# A nanobody against a Buchnera RNA methyltransferase

The surface this nanobody covers is a largely hydrophobic patch of strands and loops near the C-terminus of its target, ribosomal RNA small subunit methyltransferase D from Buchnera aphidicola. All structures and binding effects described here are inferred by computation, not observed.

Target sequence: MEMILKKNIIIRITGGKLNTQKIYTQRNLYMRPTTSIIREVLFNWLKNYIQQSYCLDCFSGSGILSFESVSRGASCVVSLDIKKKNVINIKNNISRLLINNIQFFHTNTLKWLKKSHQLFDIIFIDPPFYLNLVNITIDLIQKNNLLKNNSLVYIEYNIKKEVLSIPLNWTLYKIKKKKDKVFVLYKIFLKL

Starting nanobody: QVQLVETGGGLVQAGGSLRLSCVASGGTIEDLSVGWFRQAPGKERDFVAGITGGVNILYYQDSVKGRFTISRDNAKNTVYLQMNSLKPEDTAVYYCKASKNYQPYEDDEDAVWGRGTLVTVSS

Co-folded model of the target and the binder:
């Protein structure tokens, strides 16, 4: 068996204390990291919220959103991924960058969300589009009380693959469309 | 400029189904948010379901979630409300609203309203 088609990819952190530092990961058919342009937009949207925040990265992939969050001052990031290879890559980059505030779990995100009692300030939802997981993830986050009043939820989806169904207490805060991909940020209102 | 006409109302027995149509003319509906609202006699107008312009994000009032489905057909310039498992409590005049506001349940003084279609659900 030949190794000639396996490629590593390099992803740069775009801001914060780890700005310009590199994340190394392996290319595969199902992992498409959020582009640097979109990450700059997202973290500009989060500029006034990210400091000292507790974040959840539901479908971590390369981990780039978790690393961007730590770089920009998040207090803690919980990172979830079902693929062992992704978790190993995240571990290696954490060690190389001397990061100590990402908690990562090799787990099925949907099972993890059913058991969690932790509250988050910011949640990232960016699953592989072919798995149709966005609406189920939204429902579990809402149902299992993982949100604070004024928490933010980021969702990335493909308009040709999914139609979102959003709870009425989630208020649209920011939106960007680029071809078939939509990037939304919701602010959460909880009735007290 | 845009004008809306609701159709599909009528009398149906509890447990039955109806499909409402909100047909737009004088402009396109694709980039407009559309909300369905209902008003029972002696009550205020309540939001039922909505779809955002351009990105097809759906919203449902809790009392209809799982029973009602909103959809858009841009080729027919029409938004549909499929109402299943109807209950007598669903009896009302149903109105569609179109606006540029991304959140279809919010008030918008520039919104356009249809004239309504009556839905009656008998026991």
């Amino acid at each position: 068996m030949e190794m000639i088609l396996k490629k590593n990819i390099i992803i740069r952190i775009t801001g914060g204390k780890l700005n310009t530092q590199k994340i190394y990961t392996q290319r595969n058919l199902y992992m498409r990291p959020t582009t640097s342009i979109i990450r700059e937009v997202l973290f500009n949207w989060l500029k006034n919220y990210i400091q000292q925040s507790y974040c959840l990265d539901c479908f971590s992939g390369s981990g780039i959103l978790s690393f961007e969050s730590v770089s920009r001052g998040a207090s803690c990031v919980v990172s979830l991924d079902i693929k062992k290879k992704n978790v190993i890559n995240i571990k290696n980059n954490i060690s190389r960058l001397l990061i100590n505030n990402i908690q990562f779990f090799h787990t099925n995100t949907l099972k993890w969300l059913k058991k969690s009692h932790q509250l988050f300030d910011i949640i990232f939802i960016d699953p592989p589009f072919y798995l149709n997981l966005v609406n189920i993830t939204i429902d579990l986050i809402q149902k299992n009380n993982l949100l604070k009043n004024n928490s933010l939820v980021y969702i990335e989806y493909n308009i040709k693959k999914e139609v979102l169904s959003i709870p009425l207490n989630w208020t649209l805060y920011k939106i960007k469309k680029k071809k078939d991909k939509v990037f939304v940020l919701y602010k959460i209102f909880l009735k007290l | 400029q845009v004008q809306l006409v609701e159709t599909g109302g009528g009398l149906v027995q509890a447990g039955g189904s109806l499909r409402l149509s909100c047909v737009a003319s004088g402009g396109t509906i694709e980039d407009l948010s559309v909300g369905w609202f209902r008003q029972a006699p002696g009550k205020e107008r309540d939001f039922v379901a909505g779809i955002t312009g351009g990105v097809n994000i759906l919203y449902y009032q809790d009392s209809v979630k799982g029973r009602f489905t909103i959809s858009r057909d841009n080729a027919k310039n029409t938004v549909y409300l499929q109402m299943n498992s109807l209950k007598p409590e669903d009896t009302a005049v149903y109105y569609c609203k179109a606006s540029k506001n991304y959140q279809p349940y919010e008030d918008d003084e520039d919104a356009v309203w249809g004239r309504g279609t009556l839905v009656t659900v008998s026991s």

Numbering runs sequentially along each chain, without an antibody scheme; every residue named from 157 upward belongs to the target. The nanobody's CDR2 lies along the target loop holding V163, L164 and I166, CDR3 meets L168, L172 and I175, and framework F47 touches L168. Each candidate is made from, and compared with, the best design so far, called the template.

## 1. What does Q103R do in CDR3?

Q103R is predicted to strengthen binding and enters the template. Arginine, like glutamine, hydrogen-bonds to the backbone of target L172 and rests against that residue. Its longer reach and extra hydrogen-bond donors may suit the site, but the unchanged contacts do not explain the gain.

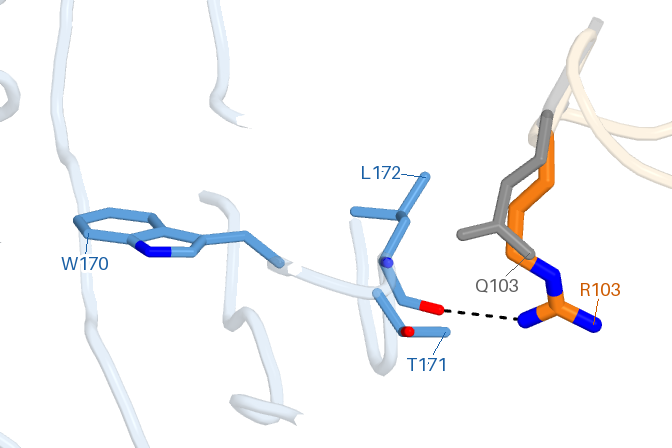
Q103R beside target W170, T171 and L172, with the old side chain gray, the new one orange and target residues blue. Throughout, dashed lines are the polar contacts of just the one model drawn; the discussion ignores those that don't recur across predictions.

## 2. How does G54L+L58T fare in CDR2?

The pair is strongly disfavored by the calculation, and no reliable bound arrangement emerges. In the template, G54 only grazes target I159 and K177, while L58 lies against V163 and S165 and forms backbone hydrogen bonds with L164 and I166. Added bulk at 54 or a smaller, polar side chain at 58 could be responsible.

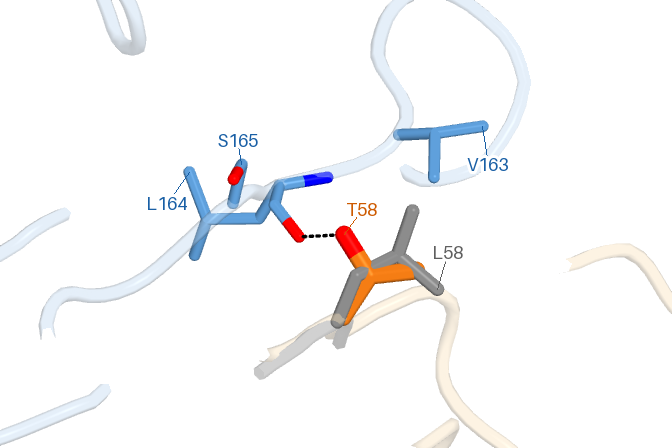
L58T with target V163, L164 and S165.

## 3. What follows from V55I+Y59T?

This CDR2 candidate is a much poorer predicted binder. I55 preserves valine's backbone hydrogen bond to target Y157 and its packing against I175 and V182. T59 still touches L168, but gives up tyrosine's contacts with I166 and Y186, including a hydrogen bond to Y186. That makes the shortened side chain at 59 the likelier cause.

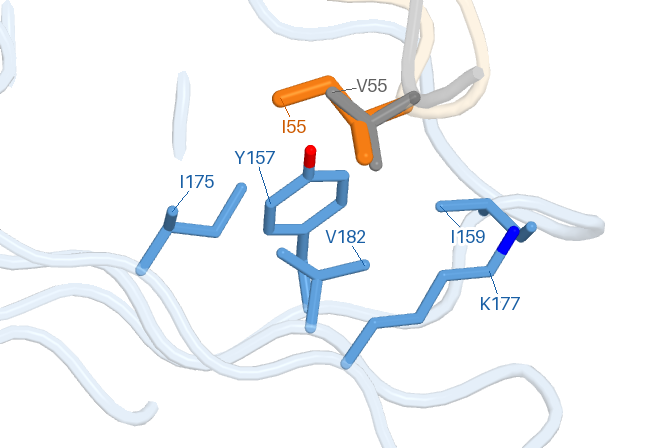
V55I among target Y157, I159, I175, K177 and V182.

## 4. What happens with L58I+R103E?

The combination underperforms badly in silico, although few contacts change. In CDR2, I58 keeps V163 and the backbone pairing but loses S165. In CDR3, E103 is still modelled with packing and a hydrogen bond at L172. The charge reversal may be unfavorable, since a carboxylate cannot donate to a backbone carbonyl, but the contacts leave so large a drop unexplained.

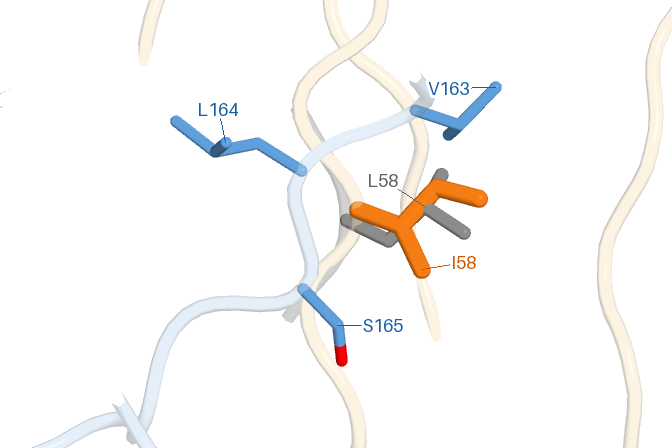
L58I next to target V163, L164 and S165.

## 5. What is the effect of I57L+L58E?

These neighboring CDR2 replacements are far inferior by the score, and the complex cannot be placed with confidence. The template's I57 nestles against target L164 and I166, with L58 against V163. Leucine changes the shape at 57 and glutamate puts a charge beside a nonpolar residue, either of which might unsettle the backbone pairing.

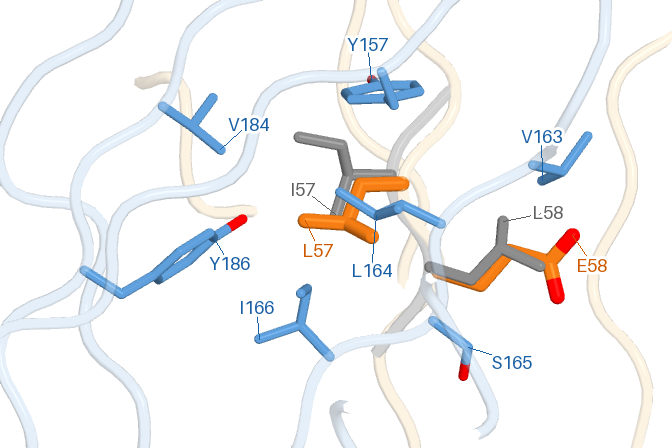
I57L+L58E laid onto the template's pose, near target Y157, V163, L164, S165 and I166.

## 6. How does CDR3 respond to Y102D+R103K?

Y102D+R103K is predicted to weaken binding. D102 retains target L172 but no longer reaches I175 as the tyrosine did. K103 trades arginine's packing and hydrogen bond at L172 for contact with T171, so positive charge alone does not appear to preserve that bond. In CDR2, V55 also loses I175 and its hydrogen bond to Y157, suggesting that the two loops support each other.

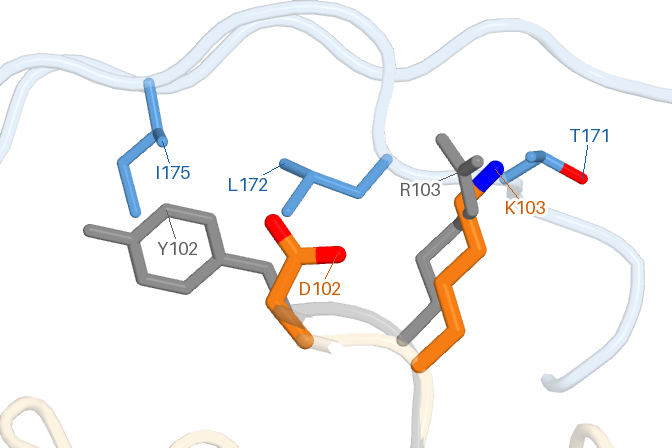
Y102D+R103K with target T171, L172 and I175.

## 7. Where does V55G+I57P lead?

The calculation heavily disfavors this CDR2 pair and yields no trustworthy pose. Glycine removes the side chain that meets target I175 and V182. Proline, replacing the isoleucine against L164 and I166, constrains the backbone just before the paired segment. Lost packing and altered loop shape are both plausible causes.

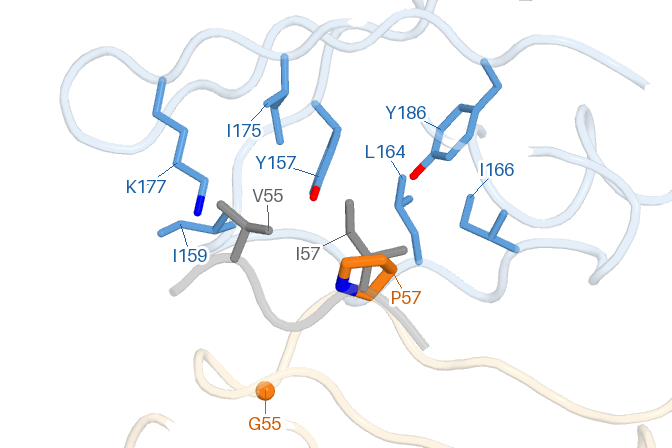
V55G+I57P amid target Y157, L164, I166 and I175.

## 8. What does N56K change?

N56K leaves predicted binding about level and is not adopted. This CDR2 asparagine only brushes target V163 and L164. Lysine lays its long chain against I159 and V163, hydrogen-bonds to the I159 backbone and pairs backbone to backbone with L164. The cost of ordering and partly burying a flexible, charged side chain may offset these additions.

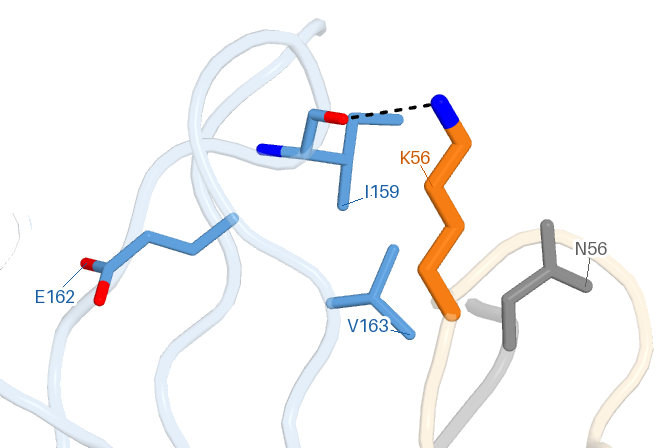
N56K near target I159, E162 and V163.

## 9. What comes of Y59F?

Y59F makes a far poorer predicted binder, with no dependable pose. In CDR2, Y59 sits against target I166, L168 and Y186 and hydrogen-bonds to Y186. Phenylalanine keeps the ring and removes only the hydroxyl, pointing to that hydrogen bond as an anchor. This also fits the decline in the candidate containing Y59T.

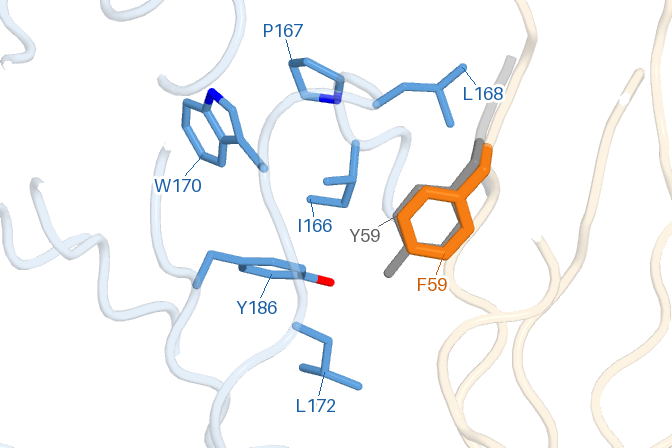
Y59F among target I166, L168, W170 and Y186.

## 10. How does L58T perform alone?

L58T underperforms the template by a wide margin in silico. Threonine maintains CDR2's backbone pairing with target L164 and I166 and adds a hydrogen bond to the L164 backbone, but loses leucine's packing on V163 and S165. The polar gain apparently cannot replace that cover. L58T could therefore account for candidate 2, leaving the effect of G54L unknown.

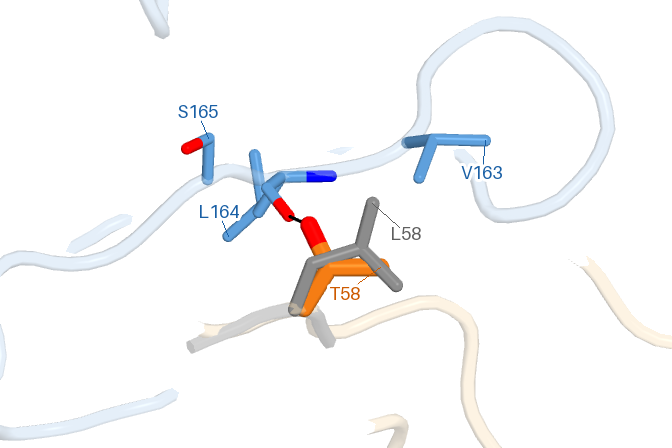
L58T alongside target V163, L164 and S165.

## 11. What does Y102W+Y105W do?

Enlarging both CDR3 rings is predicted to weaken binding greatly. W105 still meets target L168, whereas W102 keeps L172 and loses I175. R103 gains a hydrogen bond to T171, but V55 loses its contacts with Y157, I175 and V182. The larger rings may shift the nanobody enough to unseat this part of CDR2.

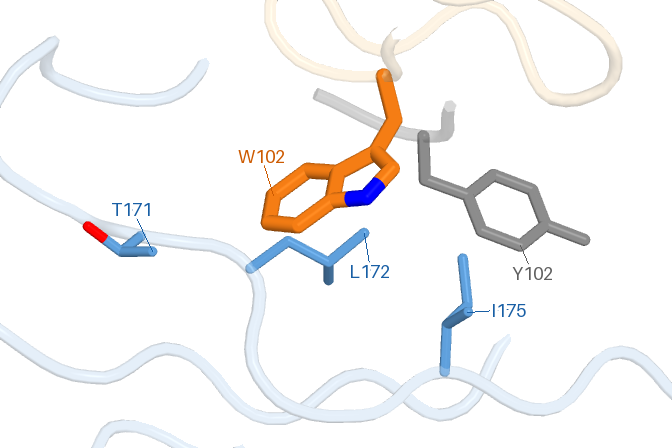
Y102W beside target T171, L172 and I175.

## 12. How does R103K+Y105D compare?

This CDR3 candidate is much inferior by the score, and its position on the target is uncertain. Aspartate puts a short, charged group where Y105 lay against hydrophobic L168. Lysine may also forfeit arginine's hydrogen bond to L172, as in candidate 6. Their separate costs are unknown.

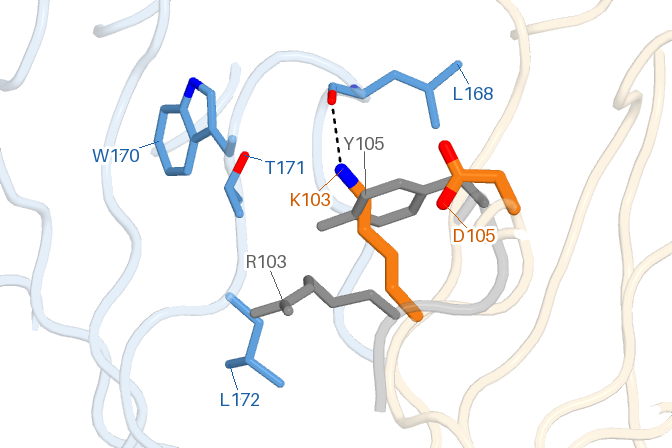
R103K+Y105D with target L168, W170, T171 and L172.

## 13. What results from V55L+Y102V?

V55L+Y102V is disfavored by the calculation. In CDR2, L55 retains valine's contacts with target Y157, I175 and V182, and N56 picks up I159. In CDR3, V102 touches L172 but falls short of I175. Aspartate, tryptophan and valine at 102 all lose that contact, suggesting that tyrosine fits particularly well, though none is tested alone.

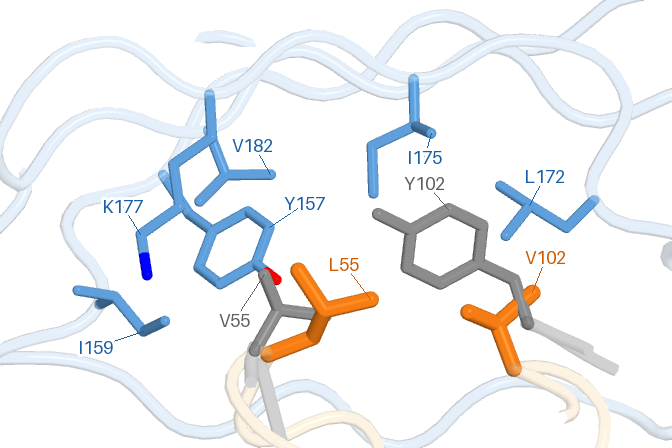
V55L+Y102V near target Y157, L172, I175 and V182.

## 14. What is the effect of G54D+L58I?

This CDR2 pair outperforms the template in silico, and both replacements are carried forward. Where glycine made only glancing contact, D54 forms a salt bridge and a backbone hydrogen bond with target K177. I58 loses S165 but keeps V163 and the backbone pairing. The charge pair is a plausible source of the gain, though not isolated. Since L58I is accepted here, suspicion for candidate 4 shifts toward R103E.

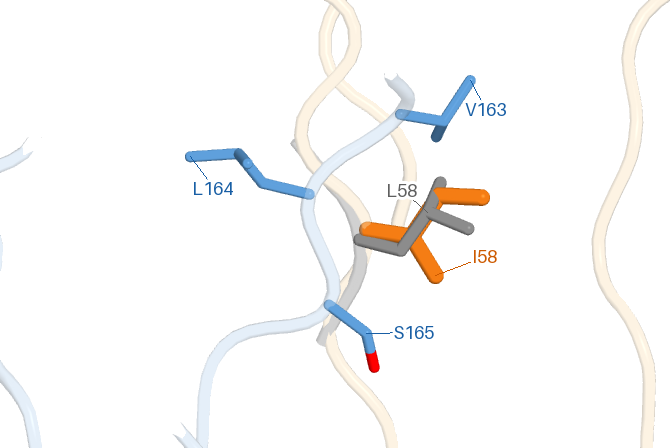
L58I by target V163, L164 and S165.

## 15. What happens with V55F+R103L?

The candidate is predicted to bind far more weakly and has no convincing pose. In CDR2, phenylalanine may be too large for valine's place against target I175 and V182. In CDR3, leucine lacks the donors for arginine's hydrogen bond to the L172 backbone. Either could be enough.

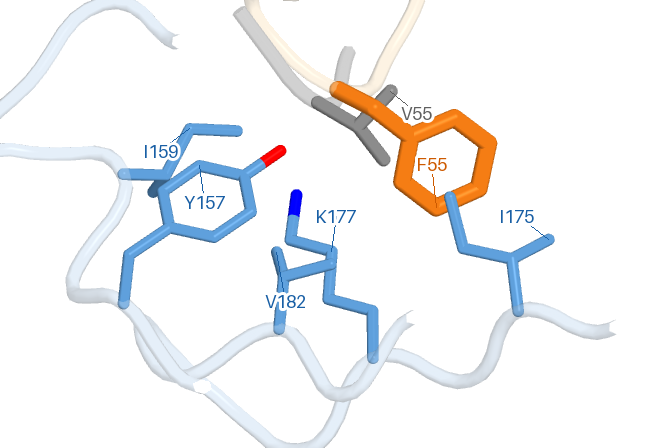
V55F amid target Y157, I175, K177 and V182.

## 16. How does I57L+R103W fare?

It falls far below the template by the score, again without a reliable complex. Leucine reshapes the CDR2 side chain that meets target L164 and I166, while tryptophan puts a rigid ring in place of CDR3's flexible arginine at L172. Both candidates containing I57L fare poorly, but each carries another suspect replacement.

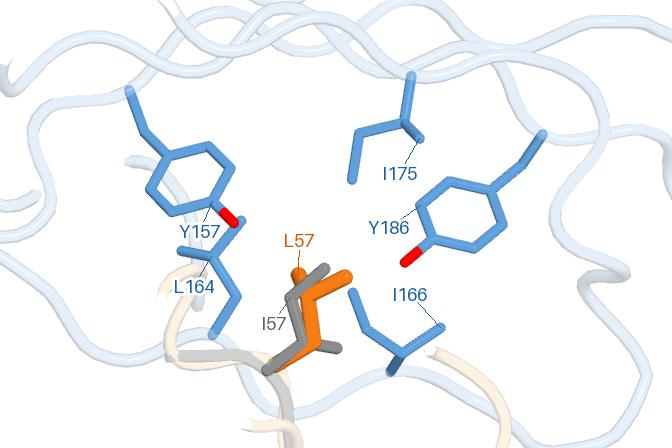
I57L with target Y157, L164, I166 and I175.

## 17. What does V55I+N56K do?

This CDR2 pair gives a better predicted binder and becomes the template. I55 keeps valine's contacts and adds packing against target K177. K56 packs against I159 in place of the backbone hydrogen bond N56 makes in the preceding template, and retains V163 and L164. D54 loses its backbone hydrogen bond to K177, and I57 loses L164.

The added nonpolar contact may outweigh those losses. N56K was neutral on an earlier template and V55I is never tested alone, so the credit stays with the pair.

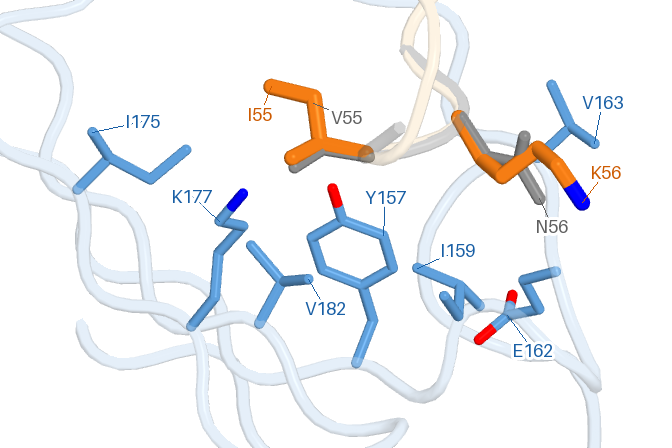
V55I+N56K among target Y157, I159, V163, I175, K177 and V182.

## 18. What comes of R103L alone?

R103L is sharply disfavored by the calculation. Leucine cannot make arginine's hydrogen bond to the target L172 backbone and hardly reaches that residue. The loss spreads from CDR3 to CDR2, where I55 lets go of K177 and V182, and I57 of Y157. Position 103 thus seems to help seat the whole interface.

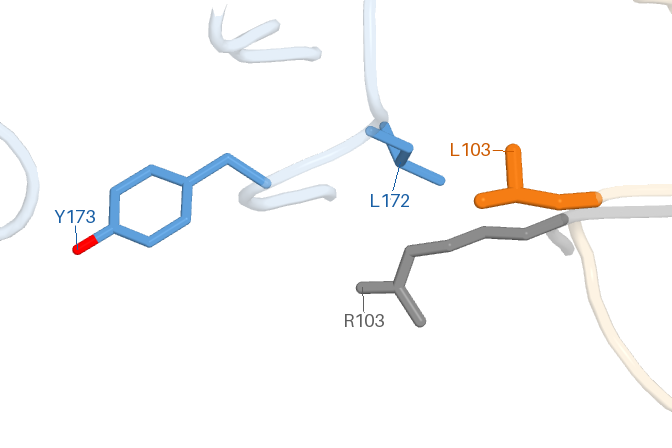
R103L beside target L172 and Y173.

## What the target wants

The best design is candidate 17, carrying G54D+V55I+N56K+L58I+Q103R. It is a far better predicted binder than the starting nanobody, and its interface is modelled with confidence.

Final nanobody: QVQLVETGGGLVQAGGSLRLSCVASGGTIEDLSVGWFRQAPGKERDFVAGITGDIKIIYYQDSVKGRFTISRDNAKNTVYLQMNSLKPEDTAVYYCKASKNYRPYEDDEDAVWGRGTLVTVSS

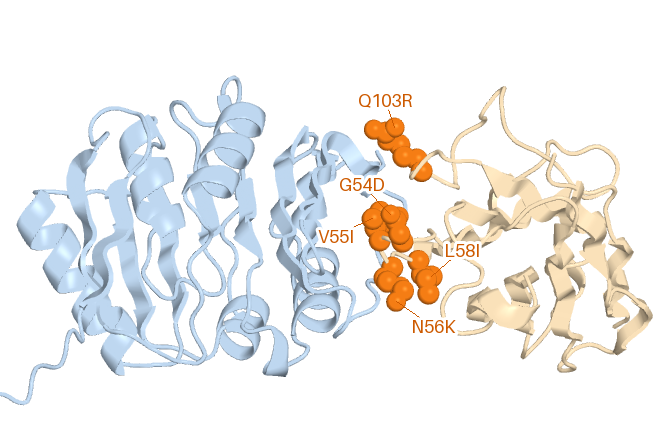
The whole final complex, with the target pale blue, the nanobody pale orange and side chains that differ from the start as orange spheres.

The predictions favor a CDR2 whose backbone pairs with target L164 and I166, flanked by medium-sized aliphatic side chains: I55 against I175 and V182, I57 against Y157 and I166, and I58 against V163. D54 supplies an acidic partner for K177, and K56 lies along I159 and V163. Y59 appears to need its hydroxyl for Y186.

In CDR3, they favor a long hydrogen-bond donor at 103, with arginine the best tried, facing the L172 backbone. Tyrosines flank it: in the final model Y102 covers I175 and hydrogen-bonds to K177, while Y105 hydrogen-bonds to the L172 backbone and covers L168 together with framework F47 and Q61.

The clearest things to avoid, each disfavored as a single replacement, are threonine at 58, phenylalanine at 59 and leucine at 103. Paired replacements also argue, less directly, against glycine or a ring at 55, leucine or proline at 57, glutamate at 58 or 103, and exchanging either CDR3 tyrosine.